Scientist: The target is a helix-turn-helix motif from Nitrosomonas: MEKITDSSGNIFTDLGFNPEQSAIYTLRAELMSNLRKTIRERKWTQEEAAKVLNIGQSRVSDLMRGKWEKFSLDMLITLAIRVGKRIGITVV

The starting antibody Fv, with heavy (HC) and light (LC) chains each numbered sequentially, is: VH: EVQLQQSGPELVKPGASVKMSCKASGYTPTDNISHWNKQSHGKSLEWIGYIAFEFEISGYNHKFKGKATLTVDKSSSTAYMDVRTLTSEDSAVYYCGRSEPGRWLYWGQGTTLTVSS VL: DVLMTQTPLSLPVSLGDQASISCRSSQTLQYSNGEIKFEWYLQKPGQSPKLLIYKVSNRFSGVPDRFSGSGSGTDFTLKISRVEAEDLGVYYCFQISYGQHTFGGGTKLEIK

Backbone model:
């Protein structure tokens, strides 16, 4: 039995992106996941979420479906602030 | 060993939608990615898109944007593909695959879709 | 998008022959770390495709050593040193780059 358990820990390198891009894209994916979790926890409809986020309902649908390529890091930080999150950066 | 079981064949009318499933049995890493491919009868493989179980992020071949929608259910290790507004050109065998880091290792048996009046 | 062109489209052989299949990309396939995510698949009649070669030249577990892959830049080759009946089917090259992935058109390995 062959098992390959040494993951890069980064799905974007597995999708063919270089390490620098993959680090940035992972941050985008994490912010998107947090936003989706927040929308679900607050039990907003997509229409209600669109009003809070100040974006079109189709953009909320893209967010909920994980279409990460449509959301820049700047946009995701903005959306996070609009739902009341505080953003900190740690460099290790 | 991972085994992928896809849902059974579908016979549908033009204009309808269909949702196919792909369930993994066996161990799957948290960072595994579900890929989908189309193969029309007698033709080459076309990559449709991916959805990663981690963060549930997705990406699509430009040719299939708006035609296919990919989702996952982490608790059942199942990936889904919804194909909408069906035409005869959508008749094909659809394969799911699961990747491990750097490799596309496991393929399902395929789901045959027939779109007929 | 990266186009992948396979030649030949059909490769008739006798059992025991050597076989060589070519795949050319429309763009150079290379990561910044020098790694190339390029794969070969075999689809036997009535079956799903199966991975043969990954990262240009690495045989997947269980793939016989009569299969070898090579190439760089835009030119990639799969060789089979002695064709056996189980090797018959359609071979596809596949590239994994930058969020868009592309199969070649296929090469059918068949008996003369």
């Amino acid at each position: 039995m062959e098992k390959i358990t040494d993951s890069s820990g980064n799905i974007f390198t597995d999708l063919g992106f270089n390490p620098e891009q993959s680090a940035i894209y992972t941050l985008r994916a994490e912010l998107m996941s947090n936003l989706r979790k927040t929308i679900r926890e607050r039990k907003w409809t997509q229409e209600e979420a669109a009003k809070v986020l100040n974006i079109g309902q189709s953009r909320v649908s893209d967010l909920m479906r994980g279409k990460w390529e449509k959301f820049s890091l700047d946009m995701l930080i903005t959306l996070a602030i609009r739902v009341g999150k505080r953003i900190g950066i740690t460099v290790v | 060993e991972v085994q992928l079981q896809q849902s059974g064949p579908e016979l549908v009318k033009p204009g309808a939608s269909v949702k196919m499933s792909c369930k993994a049995s066996g161990y799957t890493p948290t960072d595994n990615i579900s890929h989908w491919n189309k193969q029309s009868h007698g033709k080459s493989l076309e990559w449709i898109g991916y959805i990663a179980f981690e963060f549930e992020i997705s990406g699509y071949n430009h040719k299939f944007k708006g035609k296919a929608t990919l989702t996952v259910d982490k608790s059942s290790s199942t990936a889904y593909m919804d194909v909408r507004t069906l035409t005869s050109e959508d008749s094909a065998v659809y394969y799911c695959g699961r990747s491990e880091p750097g490799r596309w290792l496991y393929w399902g048996q395929g789901t045959t879709l027939t779109v007929s009046s | 998008d990266v186009l992948m062109t396979q030649t030949p489209l059909s490769l008739p052989v006798s059992l025991g022959d050597q076989a060589s299949i070519s795949c050319r990309s429309s763009q150079t396939l290379q990561y910044s770390n020098g790694e190339i995510k390029f794969e070969w698949y075999l689809q036997k009649p009535g079956q799903s495709p199966k991975l043969l070669i990954y990262k240009v030249s690495n045989r997947f577990s269980g793939v016989p050593d009569r299969f070898s892959g090579s190439g760089s830049g835009t030119d990639f080759t799969l060789k089979i040193s002695r064709v056996e009946a189980e090797d018959l089917g359609v071979y596809y090259c596949f590239q994994i780059s930058y969020g868009q992935h592309t199969f070649g058109g296929g090469t059918k390995l068949e008996i003369k």

All structures and binding effects here are model predictions, so experiments could show something different.

Judge the HC I57Q variant: does binding to the target drop?

Colleague: Yes, it is predicted to drop sharply. HC I57, in CDR-H2, nestles against target I11, F12, A29 and W68. With glutamine, no reliable binding pose emerges, which suggests this hydrophobic patch needs a nonpolar partner.

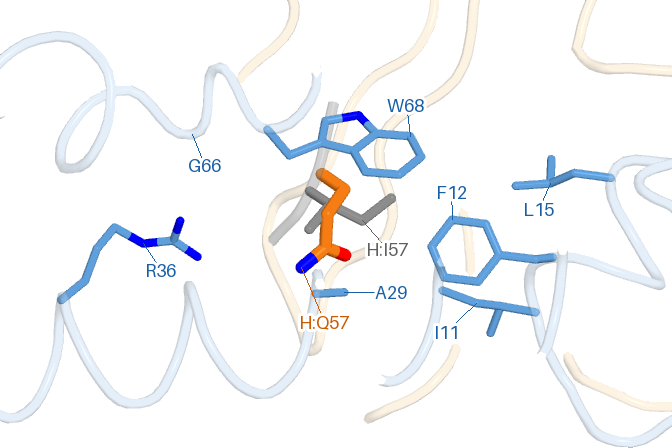
HC I57Q near target I11, F12, A29 and W68, with the old side chain gray, the new one orange and target residues blue. The close-ups each come from a single predicted structure, whose polar contacts are dashed; the description keeps to bonds found in a majority of the models.

Scientist: Real talk, is HC G59Y bad news for binding?

Colleague: Yes, predicted binding suffers badly. The CDR-H2 glycine only grazes target E69, and tyrosine only grazes target W68. The pose shifts, and despite new hydrogen bonds elsewhere, those from HC Y50 to target W68 and HC S58 to the target R65 backbone break. There may be little room here.

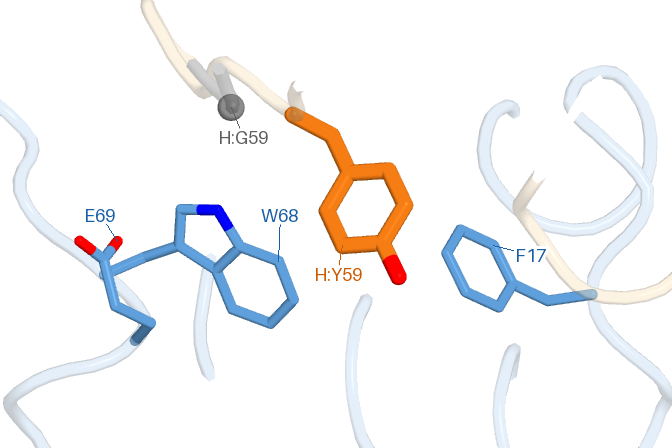
HC G59Y with target F17, W68 and E69.

Scientist: Is HC E56D expected to increase affinity for the target?

Colleague: No, a decrease is expected. This CDR-H2 glutamate lightly touches target R36, R40, R65 and G66. Aspartate keeps the charge but no longer reaches R40, so length may matter beside these arginines.

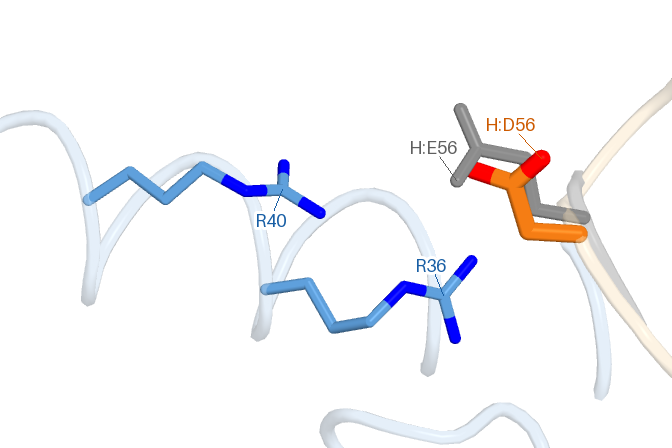
HC E56D with target R36 and R40.

Scientist: Would LC G99N bind more weakly than the best design so far, or more strongly?

Colleague: More weakly, by the prediction. In CDR-L3, glycine skims target L15 and F17, while asparagine lies against F17 and forms a backbone hydrogen bond with target G16. But the pose moves, separating HC Y50 from target W68 and HC I57 from target I11, which probably outweighs the local gain.

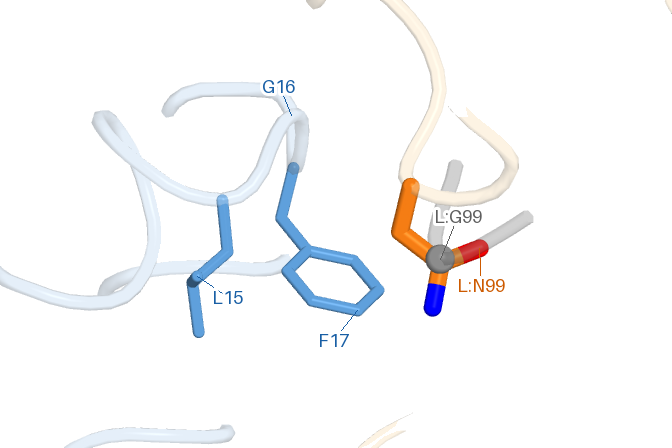
LC G99N with target L15, G16 and F17.

Scientist: What's LC Y98N likely to do to binding?

Colleague: Enhance it, the model predicts. Tyrosine hardly engages target L15 and F17. Asparagine rests on F17, hydrogen-bonds to target Q21 and pairs backbones with target G16. LC Q30 and LC G99 also gain hydrogen bonds to the target backbone, so the smaller residue seems to let CDR-L3 settle closer. This mutation is carried forward.

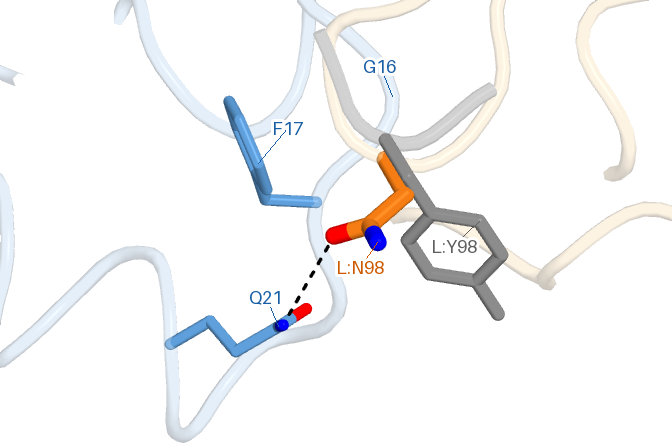
LC Y98N with target G16, F17 and Q21.

Scientist: Judge HC Y50N: does binding drop?

Colleague: Yes, steeply in the prediction. This CDR-H2 tyrosine contacts target L15 and hydrogen-bonds to target W68. Asparagine stays on L15 and bonds to its backbone, but loses W68. The pose shifts, and HC F55 lets go of target E30 and R36. Tyrosine's reach probably helps position the loop.

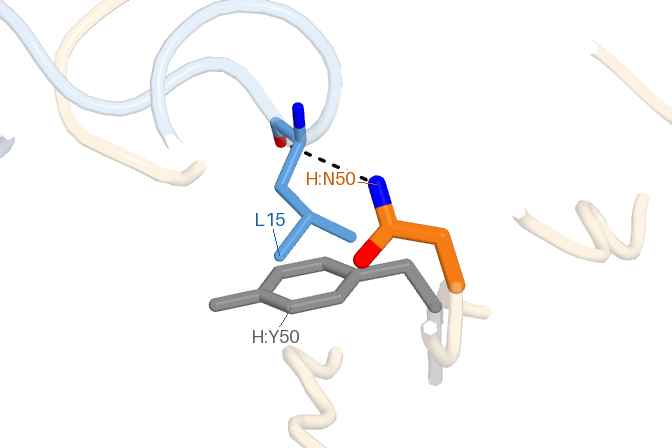
HC Y50N with target L15, the old binder overlaid on the new pose.

Scientist: Is LC S32H+N98V bad news for binding?

Colleague: Yes, modelled binding suffers. LC S32, in CDR-L1, hydrogen-bonds to the backbone of target T13 and F17, whereas histidine leans on target N18 and P19. Valine keeps the F17 contact but drops asparagine's bonds to target G16 and Q21. Either mutation could be responsible.

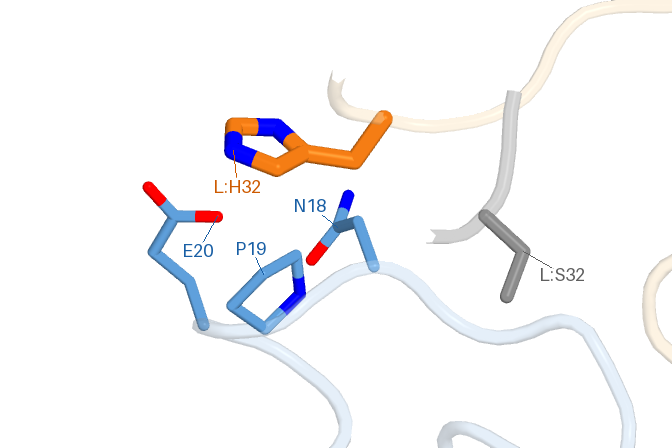
LC S32H with target N18, P19 and E20, the old binder overlaid on the new pose.

Scientist: Is HC A52Y expected to raise affinity?

Colleague: No, it is expected to lower it. Tyrosine presses on target I11, which the CDR-H2 alanine only brushes, but HC I57 loses its own contact with I11. The ring may be crowding out a useful neighbour, and a new salt bridge from HC E56 to target R40 doesn't compensate.

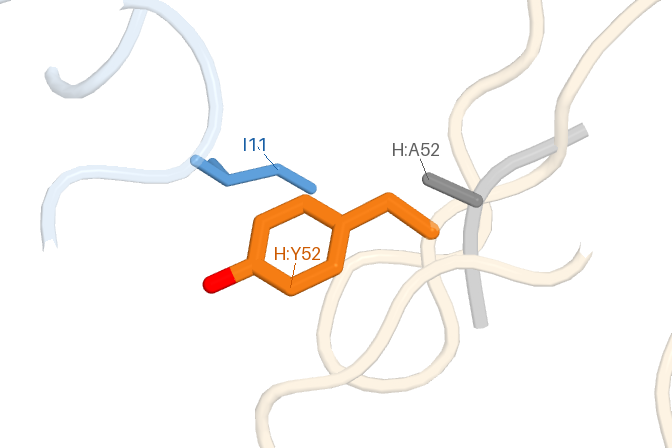
HC A52Y with target I11.

Scientist: Would HC G102S bind more weakly or more strongly?

Colleague: Probably neither, as the predictions are roughly equal. At this CDR-H3 position, a faint contact with target D14 gives way to a faint one with target D6. Serine seems tolerated but adds nothing, so we keep glycine.

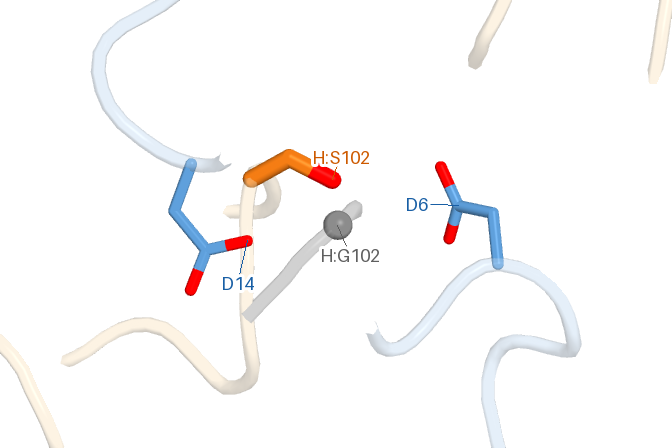
HC G102S with target D6 and D14.

Scientist: What's HC I33R + LC N33R likely to do?

Colleague: Diminish binding, according to the model. In CDR-H1, arginine preserves isoleucine's contacts with target I11 and L15 and adds a salt bridge to target D14. In CDR-L1, arginine keeps asparagine's contact with target T13 and adds target S8. These gains don't explain the decline, and neither mutation can be singled out.

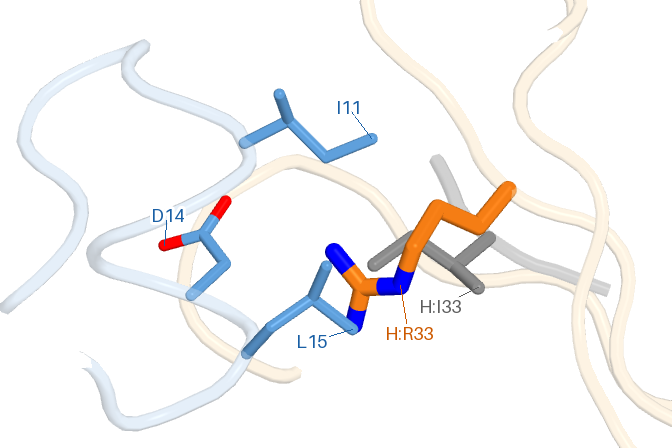
HC I33R with target I11, D14 and L15.

Scientist: Judge LC S32V: does binding drop?

Colleague: No, predicted binding holds steady. Valine trades serine's hydrogen bonds for packing against target T13, G16 and F17. LC Q30 and LC N98 lose their bonds to target Q21, while HC E56 gains a salt bridge to target R40. The exchanges apparently balance, and serine stays.

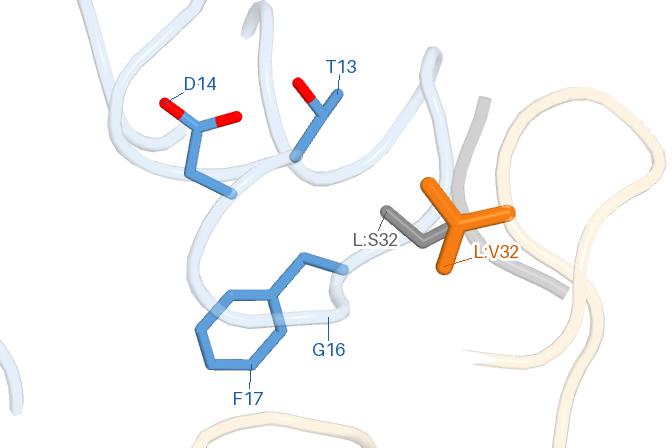
LC S32V with target T13, D14, G16 and F17.

Scientist: Real talk, is HC G59H + LC N98M bad news?

Colleague: Yes, predicted binding falls a long way. Histidine hydrogen-bonds to target E69, but HC Y50 loses target W68, as it did with HC G59Y. Methionine retains the backbone bond to target G16 and gives up F17 and Q21. Crowding at HC 59 is plausible, though both mutations may contribute.

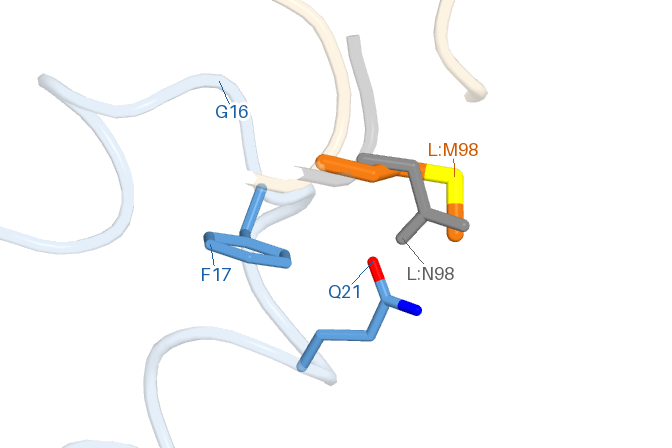
LC N98M with target G16, F17 and Q21.

Scientist: Is HC S58E expected to increase affinity?

Colleague: No, a decrease is expected. Serine ties CDR-H2 to the backbone of target R65 and G66 through hydrogen bonds. Glutamate loses these and merely skirts the target from R65 to E69. Nearby positive charges yield no salt bridge, so close backbone contact seems more valuable here.

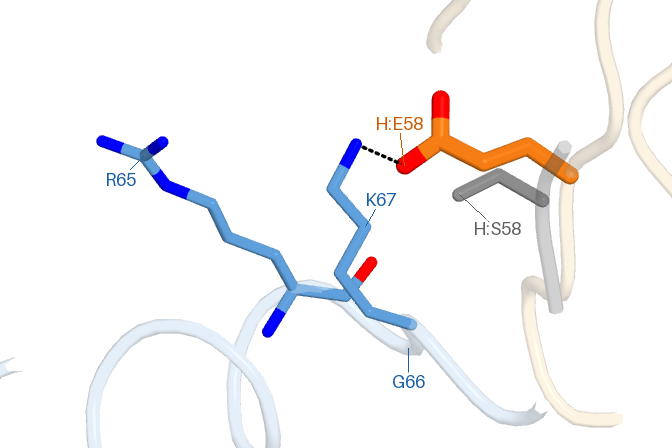
HC S58E with target R65, G66 and K67.

Scientist: Would HC F55Y+S58V bind more weakly or more strongly?

Colleague: More strongly, the model suggests. Tyrosine keeps phenylalanine's packing on target A29 and E30 and its backbone bond to target R36, adding contact with target I11 and a hydrogen bond to E30, which suits its hydroxyl. Valine gives up the target R65 bond but keeps G66, lies against K67 and bonds to W68 through its backbone. The light chain's bonds to target Q21 vanish, so they look dispensable. Both mutations are carried forward and share the credit.

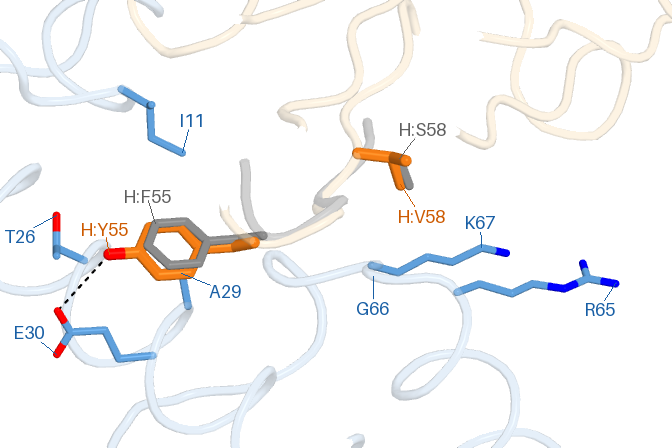
HC F55Y+S58V with target I11, A29, E30, R65, G66 and K67.

Scientist: What's HC V58W likely to do to binding?

Colleague: Diminish it greatly, in the model. Tryptophan keeps valine's contacts with target K67 and W68 and hydrogen-bonds to the backbone of target R65 and G66. However, the backbone-to-backbone pairing with G66 goes, as does HC Y50's bond to W68. The large ring probably unseats the loop.

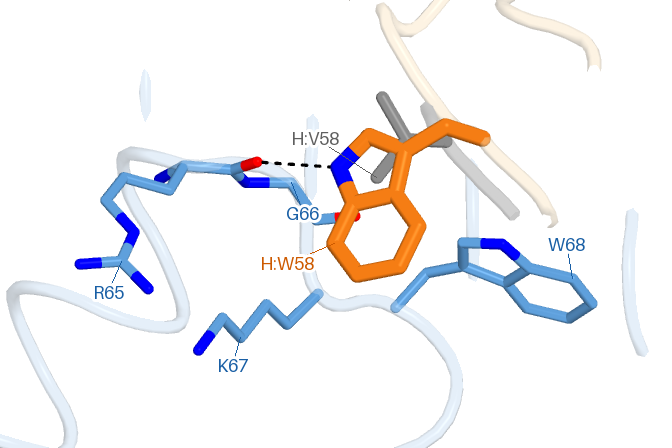
HC V58W with target R65, G66, K67 and W68.

Scientist: Judge HC I57V+V58P: does binding drop?

Colleague: Yes, a drop is predicted. The shorter valine holds target W68 but loses I11, F12 and A29. Proline, lacking a backbone NH, touches target G66 without hydrogen-bonding to it. HC Y50 also loses its bond to W68. Either mutation could contribute.

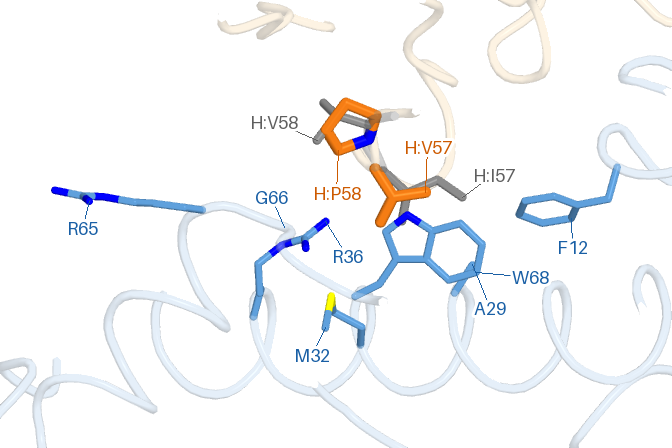
HC I57V+V58P with target F12, A29, R36, G66 and W68.

Scientist: Is HC I57V + LC N98Y bad news for binding?

Colleague: Yes, computed binding weakens. Valine reaches target A29 and W68 but misses I11 and F12. The restored tyrosine only brushes target G16 and F17, losing asparagine's backbone bond and packing. Since this undoes an earlier gain, the cost of valine alone is unclear.

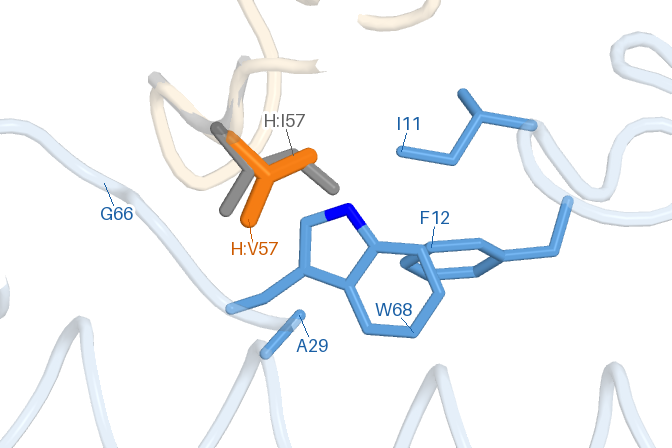
HC I57V with target I11, F12, A29, G66 and W68.

Scientist: Is HC P101R expected to increase affinity?

Colleague: Yes, an increase is expected. In CDR-H3, proline rests on target S7 and bonds to it through its backbone. Arginine keeps the packing and trades that bond for one to the backbone of target I4. Its positive charge may also suit nearby target D6 and D14, though no salt bridge appears, and HC D31 now sits near the like-charged D14. This mutation is kept.

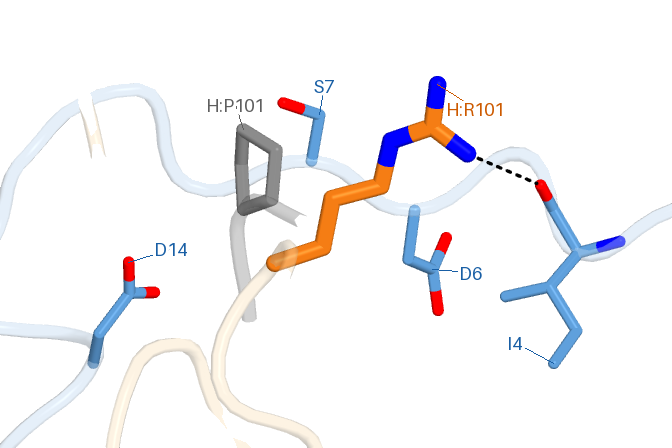
HC P101R with target I4, D6, S7 and D14.

Scientist: Which design is best overall?

Colleague: The one carrying HC F55Y+S58V+P101R and LC Y98N. It has a confidently modelled interface and is predicted to bind far better than the starting design.

Its sequence is: VH: EVQLQQSGPELVKPGASVKMSCKASGYTPTDNISHWNKQSHGKSLEWIGYIAFEYEIVGYNHKFKGKATLTVDKSSSTAYMDVRTLTSEDSAVYYCGRSERGRWLYWGQGTTLTVSS VL: DVLMTQTPLSLPVSLGDQASISCRSSQTLQYSNGEIKFEWYLQKPGQSPKLLIYKVSNRFSGVPDRFSGSGSGTDFTLKISRVEAEDLGVYYCFQISNGQHTFGGGTKLEIK

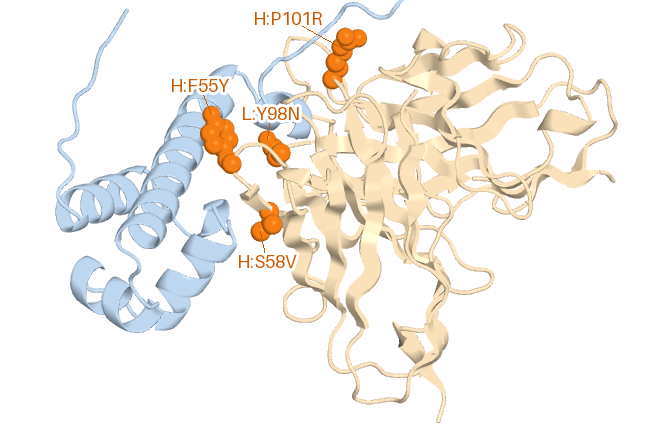
The final complex, with the target pale blue, the binder pale orange and the side chains that differ from the start as orange spheres.

Scientist: So what does this target want from a binder?

Colleague: The predictions favor a nonpolar core, with HC I57 against target I11, F12, A29 and W68, and HC I33 and LC I96 on target L15. They favor tyrosine at HC 50, whose bond to target W68 disappears only in variants that fare worse, and tyrosine at HC 55, reaching target E30, together with a compact valine at HC 58 along target G66 to W68. Around that core, they favor asparagine at LC 98 beside target G16 and F17, the longer glutamate at HC 56, and arginine at HC 101 reaching target I4.

They disfavor glutamine at HC 57, glutamate at HC 58, bulky rings at HC 52, 58 and 59, and asparagine in place of glycine at LC 99. Above all, they disfavor gaining a local contact at the cost of CDR-H2's fit against the target.